User: The target is a putative Rhodospirillales antitoxin of the TIGR02293 family: MQDVWSEALRHLGGPTAAGPGGVAEAVRRGLPHDAVDRLERDGFTAAELDRLVLPARTYRHRRQRDEALTPAESERALRVAMIAALAEDTFGTAEKAHRWLRRPLARFDGRTPLDMLDTEIGGRAVEDLLHAIGHGLLA

The starting binder is a nanobody: QVQLQESGGGLVQPGGSLRLSCAASGSISSFTLLGWYRQPPGKQREWVATINSAGYTNYADSVKGRFAISRDNAKNTVYLQMNDLKPEDTAVYYCNAESVDEDSWGQGTQVTVSS

Predicted complex (target, then binder):
């Protein structure tokens, strides 16, 4: 758990963090705005990130003014990165993870796992599902 | 796409037991998650239980301790043992098989718990 959040933070261009306090402090300071570009390179579309992290016009403003993401935007970006990493770990490849993230599931009333990430509760539901799938598989 | 067929539903009195079966047309060993869902009358479908490819199980709070999911890979069958049945367990029960590329569902079997 500690390594997953710290690694997601580093992946998004945040600082190297020791412990949960370090990750929380990085979020409070705000992630660099290029965290959004890093998520796009991971395979998330601009439309997805507009909905999940911050509106596209707000991102253009942050980039033009070289401003960090707000704490709320940073938490949402970090949630997407963490869930993507957990899915890749669960299914073995980024390609399988990204296919799964976009598949409608009946347990989510036809929403995709990616759709669920627009709320904290939805993110926890996806995390719990990935743990249910993956528990015991890496032994 | 694998075909799933549920059986074992029926009318049972409160406190009774039923065992649901879900027969798959092909191997279930390749699915990452197998599960049971139910749709009570007039309500949305809800999750009941899942079992992963390693045999780890998870249950909705409303059925913990009363229901048990299991799998038999040799018979390509998933089971739901339902004990101490209550009227609120009345629903159509659906079997689900999920992989990265597939989310397959059975047609459902009716369970009615009534005096």
């Amino acid at each position: 758990m500690q390594d997953v959040w710290s690694e997601a933070l580093r992946h998004l261009g945040g600082p190297t963090a020791a412990g949960p306090g370090g990750v929380a402090e990085a979020v409070r300071r705000g992630l660099p705005h290029d965290a959004v570009d890093r998520l796009e390179r991971d395979g998330f579309t601009a439309a997805e990130l507009d909905r999940l992290v911050l509106p596209a016009r707000t991102y253009r403003h942050r980039r033009q003014r070289d401003e960090a993401l707000t704490p709320a935007e940073s938490e949402r970006a970090l949630r997407v990165a963490m869930i993507a990493a957990l899915a890749e770990d669960t299914f073995g490849t980024a390609e399988k993870a990204h296919r799964w993230l976009r598949r409608p599931l009946a347990r989510f009333d036809g929403r995709t796992p990616l759709d669920m990430l627009d709320t904290e509760i939805g993110g926890r539901a996806v995390e719990d599902l990935l743990h249910a799938i993956g528990h015991g598989l890496l032994a | 796409q694998v075909q799933l067929q549920e059986s074992g539903g029926g009318l049972v009195q409160p406190g009774g037991s039923l065992r649901l079966s879900c027969a798959a047309s092909g191997s279930i060993s390749s699915f990452t998650l197998l599960g049971w869902y139910r749709q009570p009358p007039g309500k949305q479908r809800e999750w009941v239980a899942t079992i992963n490819s390693a045999g780890y199980t998870n249950y909705a709070d409303s059925v913990k301790g009363r229901f048990a999911i299991s799998r038999d890979n040799a018979k390509n069958t998933v089971y739901l043992q339902m004990n101490d049945l209550k009227p609120e367990d009345t629903a159509v029960y659906y079997c689900n098989a999920e992989s990265v590329d597939e989310d397959s569902w059975g047609q459902g079997t009716q369970v009615t718990v009534s005096s």

Where do they meet?

Reply: The nanobody's CDR1 and CDR2 loops sit against target I133 to G136, while CDR3 and the framework meet target F91 and a basic stretch from K96 to R107. Numbering is sequential along each chain. Every structure and binding effect here comes from computation, not experiment.

User: Would you expect A54->Y + E102->K to help this binder engage the target?

Reply: Yes, it should help, and this design becomes the running best. Binder A54 only grazes the target, whereas tyrosine rests against target G134 and H135. Binder position 102 stays peripheral with either charge. The added surface may outweigh some hydrogen bonds lost elsewhere, but neither mutation is tested alone.

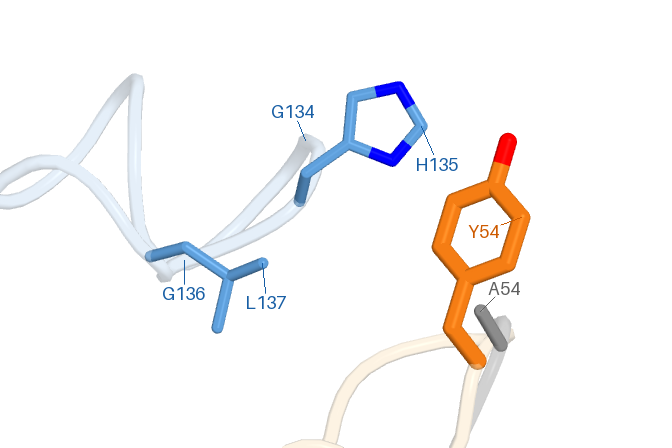
A54->Y is shown with the old side chain gray, the new one orange, and target G134 to L137 blue. Dashes in these pictures mark polar contacts in a single prediction; the text goes by what most predictions agree on, which may be fewer bonds.

User: Is this binder improved by L33->F + N52->V?

Reply: It appears not; predicted binding worsens sharply. Binder L33 and N52 both lean on target I133, and N52 hydrogen-bonds to the target backbone at A132. No reliable pose emerges, but phenylalanine may crowd the site, and valine's side chain cannot hydrogen-bond.

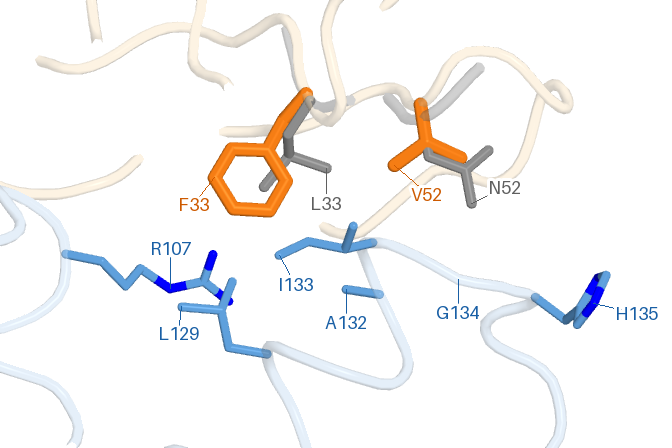
L33->F + N52->V is overlaid on the earlier pose near target A132 and I133.

User: Is the Y54->Q + V100->W variant worse at binding than the running best?

Reply: No, it is predicted to be better, and both mutations carry forward. Binder position 54 shifts from target G134 and H135 to G136 and L137. Tryptophan keeps valine's contacts with target F91, K96 and R103 and adds R99, though binder D101 loses its salt bridge to that arginine. Either mutation could supply the gain.

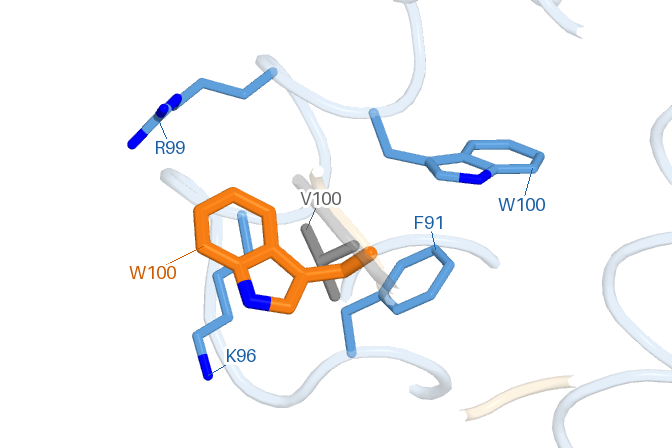
V100->W appears beside target F91, K96 and R99.

User: Would swapping the running best for N52->G + Y56->A + D101->G improve our hit?

Reply: No, a large setback is predicted, with no dependable pose. Binder D101 is marginal here, so the likelier cost is losing binder N52's hydrogen bonds to the target backbone and Y56's ring against target A132 and H135.

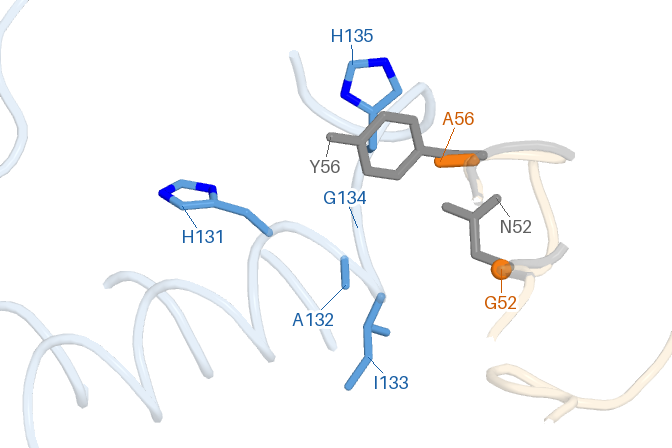
N52->G + Y56->A is overlaid on the earlier pose near target A132 to H135.

User: Would you expect T32->I + N58->T + W100->V to help?

Reply: Yes, it should, and this becomes the running best. Isoleucine settles against hydrophobic target F91 and I133, which binder T32 only skims. Binder position 58 stays marginal, and the restored valine still meets target F91 and K96. Salt bridges also form from binder E98 and D103 to target R103, and from binder D101 to target R99. Packing and charge pairing may both contribute.

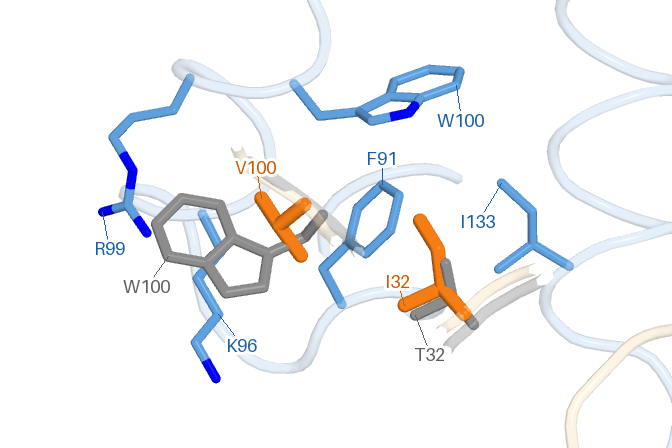
T32->I + W100->V appears with target F91, K96 and I133.

User: Is the binder improved by L33->Y + Y56->R?

Reply: It appears not; modelled binding is much worse, and the placement is uncertain. Tyrosine may be too bulky where leucine meets target I133, and flexible arginine may poorly replace the ring lying on target A132 and H135.

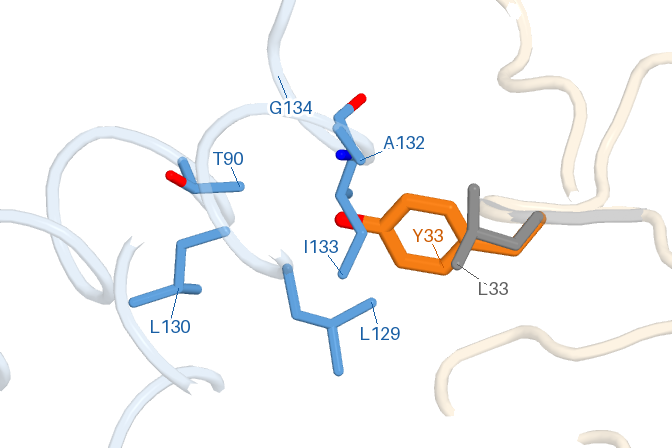
L33->Y is overlaid on the earlier pose near target L129 and I133.

User: Is N52->I + S99->A + D103->Y worse than the running best?

Reply: Yes, far worse in the prediction, which settles on no clear pose. The new side chains cannot reproduce binder N52's hydrogen bonds or binder D103's salt bridge to target R103. Binder S99 bonds to that arginine through its backbone, which alanine could still do.

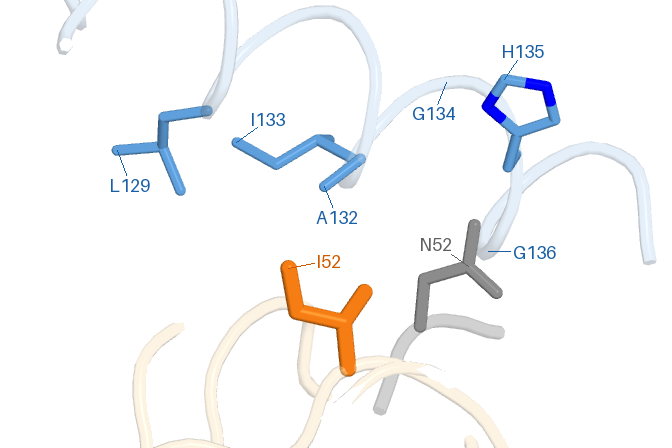
N52->I is shown beside target A132 to G136.

User: Would switching to Y56->Q + T58->Y + K102->Q improve our hit?

Reply: No, it is a major computed setback. Binder Y58 gains contact with target A132, but Q56 gives up the old ring's packing there and on target H135, and binder N52 loses hold of target I133. Binder position 102 remains peripheral. The new ring apparently cannot offset these losses.

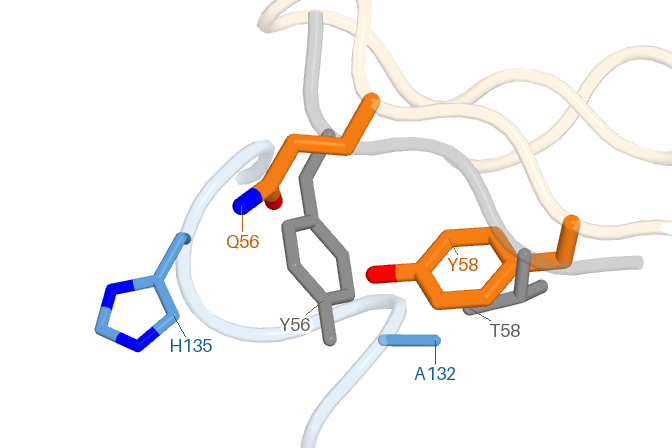
Y56->Q + T58->Y appears with target A132 and H135.

User: Would you expect N52->S + D103->Y to aid engagement?

Reply: No, it should hinder engagement severely, and no trustworthy pose results. Serine is polar but may be too short to bridge the backbone of target A132, I133 and H135 as asparagine does. Tyrosine also removes a charge paired with target R103.

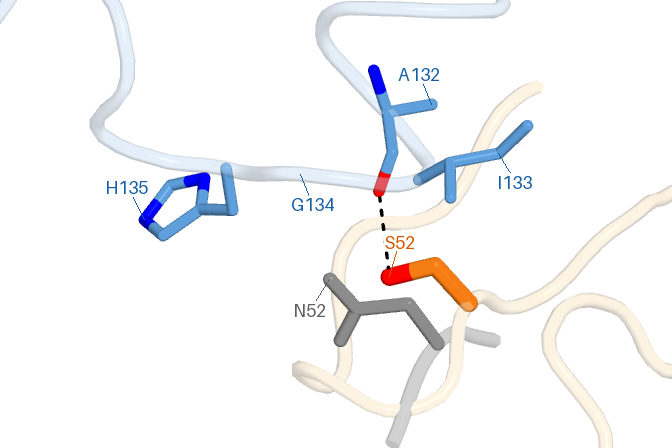
N52->S is shown beside target A132 to H135.

User: Is the binder improved by I32->M + Y56->T?

Reply: It appears not; predicted binding worsens. Methionine keeps isoleucine's contacts with target F91 and I133, whereas threonine makes no lasting contact, so the missing ring is the likelier cause. Binder N52's bond to target H135 and binder E98's salt bridge also disappear.

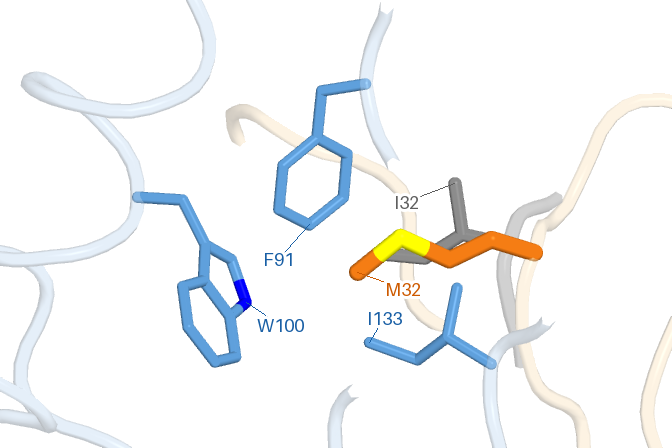
I32->M appears with target F91, W100 and I133.

User: Does I32->L + N52->G + D103->Y bind worse than the running best?

Reply: Yes, it is expected to be much worse, and its pose is unresolved. Leucine stays hydrophobic, suiting target F91 and I133, so the loss more plausibly reflects removing binder N52's hydrogen bonds and binder D103's salt bridge.

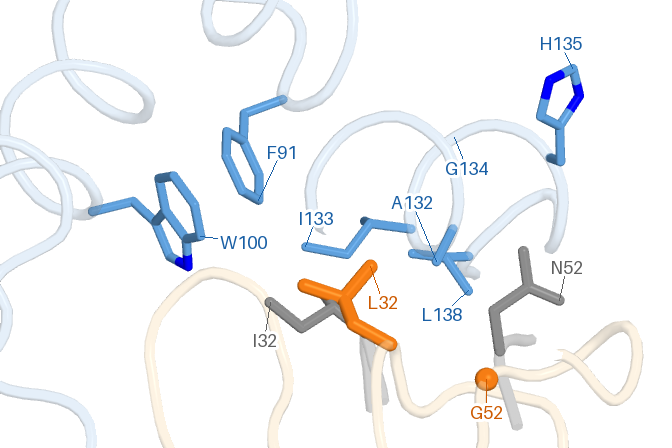
I32->L + N52->G is shown with target F91, I133 and H135.

User: Would swapping in S53->R + Y56->F improve our hit?

Reply: No, it is predicted to be a lateral change, so the running best stays. Binder position 53 only brushes target L137 either way. Phenylalanine lies on target A132 and H135 as tyrosine does, suggesting that the ring matters more than the hydroxyl.

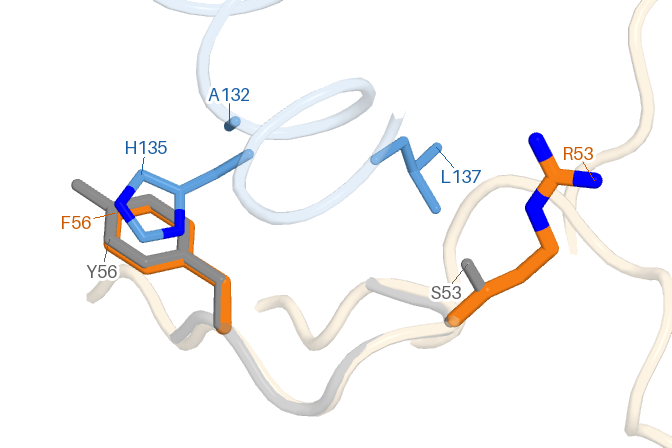
S53->R + Y56->F appears with target A132, H135 and L137.

User: Should Q54->L + Y56->N + T58->L help the binder engage?

Reply: No, it should hinder it greatly. Binder position 54 lets go of target G136 and L137, while binder N56 and L58 take up L137. The ring on target A132 and H135 is gone, and binder N52 loses its bonds to target I133 and H135, suggesting a poorly seated CDR2.

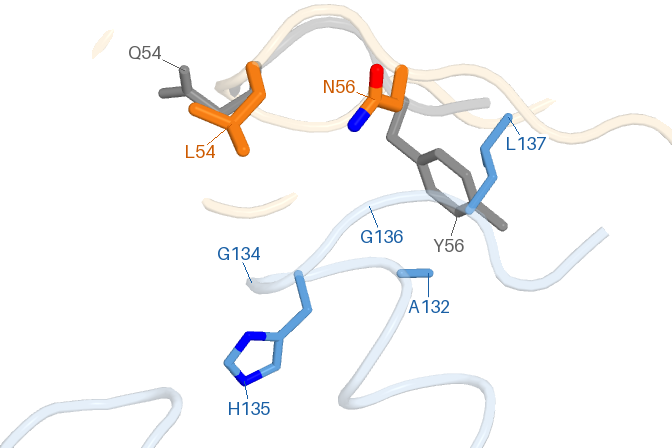
Q54->L + Y56->N is shown with target A132, H135 and L137.

User: Is the binder improved by L33->I + Y56->H?

Reply: It appears not; computed binding falls steeply, leaving no convincing pose. Isoleucine branches nearer the backbone than leucine and may fit target I133 badly, while histidine offers target A132 and H135 a smaller, more polar ring. The contacts do not establish why the loss is so large.

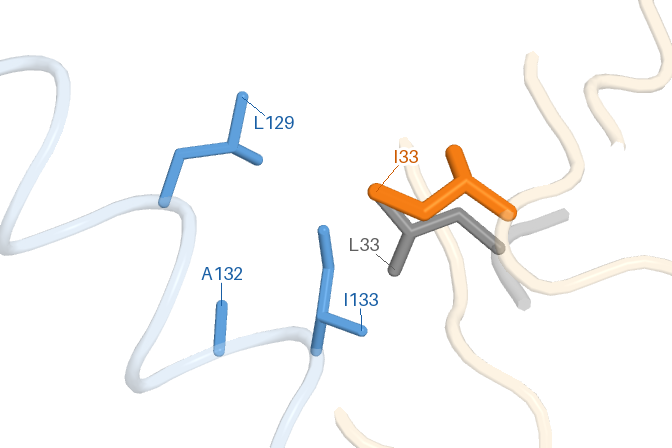
L33->I appears beside target L129, A132 and I133.

User: Is the N52->L + T58->V variant worse than the running best?

Reply: Yes, it is modelled as far worse and cannot be placed reliably. Binder T58 scarcely reaches target A132, which points toward the other mutation: leucine is roughly asparagine's size but lacks the amide that bonds to the target backbone.

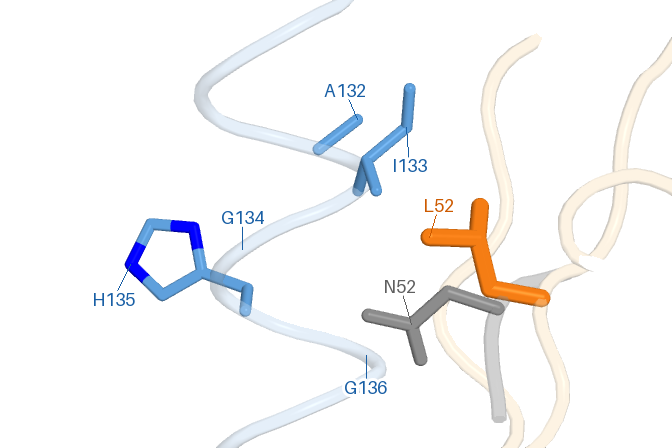
N52->L is shown beside target A132 to G136.

User: Would moving to N52->D + S53->V improve our hit?

Reply: No, a large setback is expected, without a well-defined pose. Aspartate mimics asparagine's shape, but its charged side chain cannot donate hydrogen bonds, which the target's backbone carbonyls may require. Binder S53 has little contact with target L137, though valine could disturb the loop.

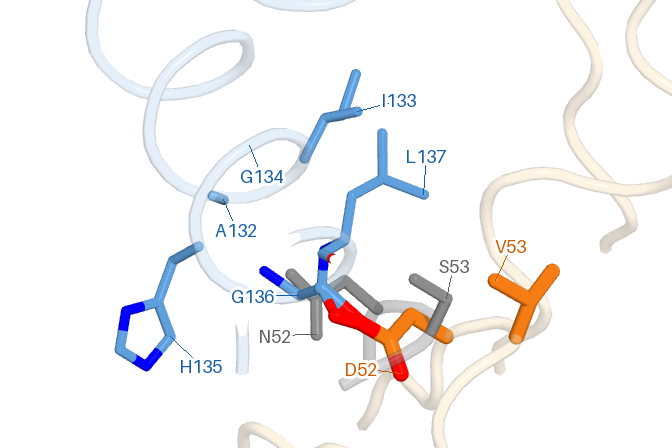
N52->D + S53->V appears with target A132 to L137.

User: Which design is best overall?

Reply: The one carrying T32->I + A54->Q + N58->T + E102->K relative to the start. Its interface is confidently modelled, and its predicted binding is far better than the starting binder's: QVQLQESGGGLVQPGGSLRLSCAASGSISSFILLGWYRQPPGKQREWVATINSQGYTTYADSVKGRFAISRDNAKNTVYLQMNDLKPEDTAVYYCNAESVDKDSWGQGTQVTVSS

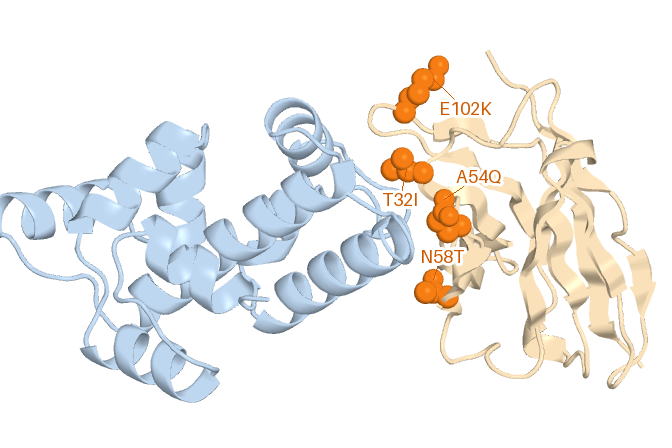
The whole complex shows the target in pale blue, the binder in pale orange, and side chains that differ from the start as orange spheres.

User: What does this target want from a binder?

Reply: The predictions favor hydrophobic side chains at binder 32, 33 and 100, covering target F91 and I133. In CDR2, they favor asparagine at 52 to bond with the target backbone, tyrosine or phenylalanine at 56 against target A132 and H135, and glutamine at 54 beside target G136 and L137. Acidic binder E98, D101 and D103 pair with target R99 and R103, while framework Y37, W47 and W105 cover target A106 and R107.

They disfavor replacing binder N52, L33 or D103, or losing the six-membered ring at 56. Those mutations always come with others, so each position's importance is an inference, best supported for N52 and Y56.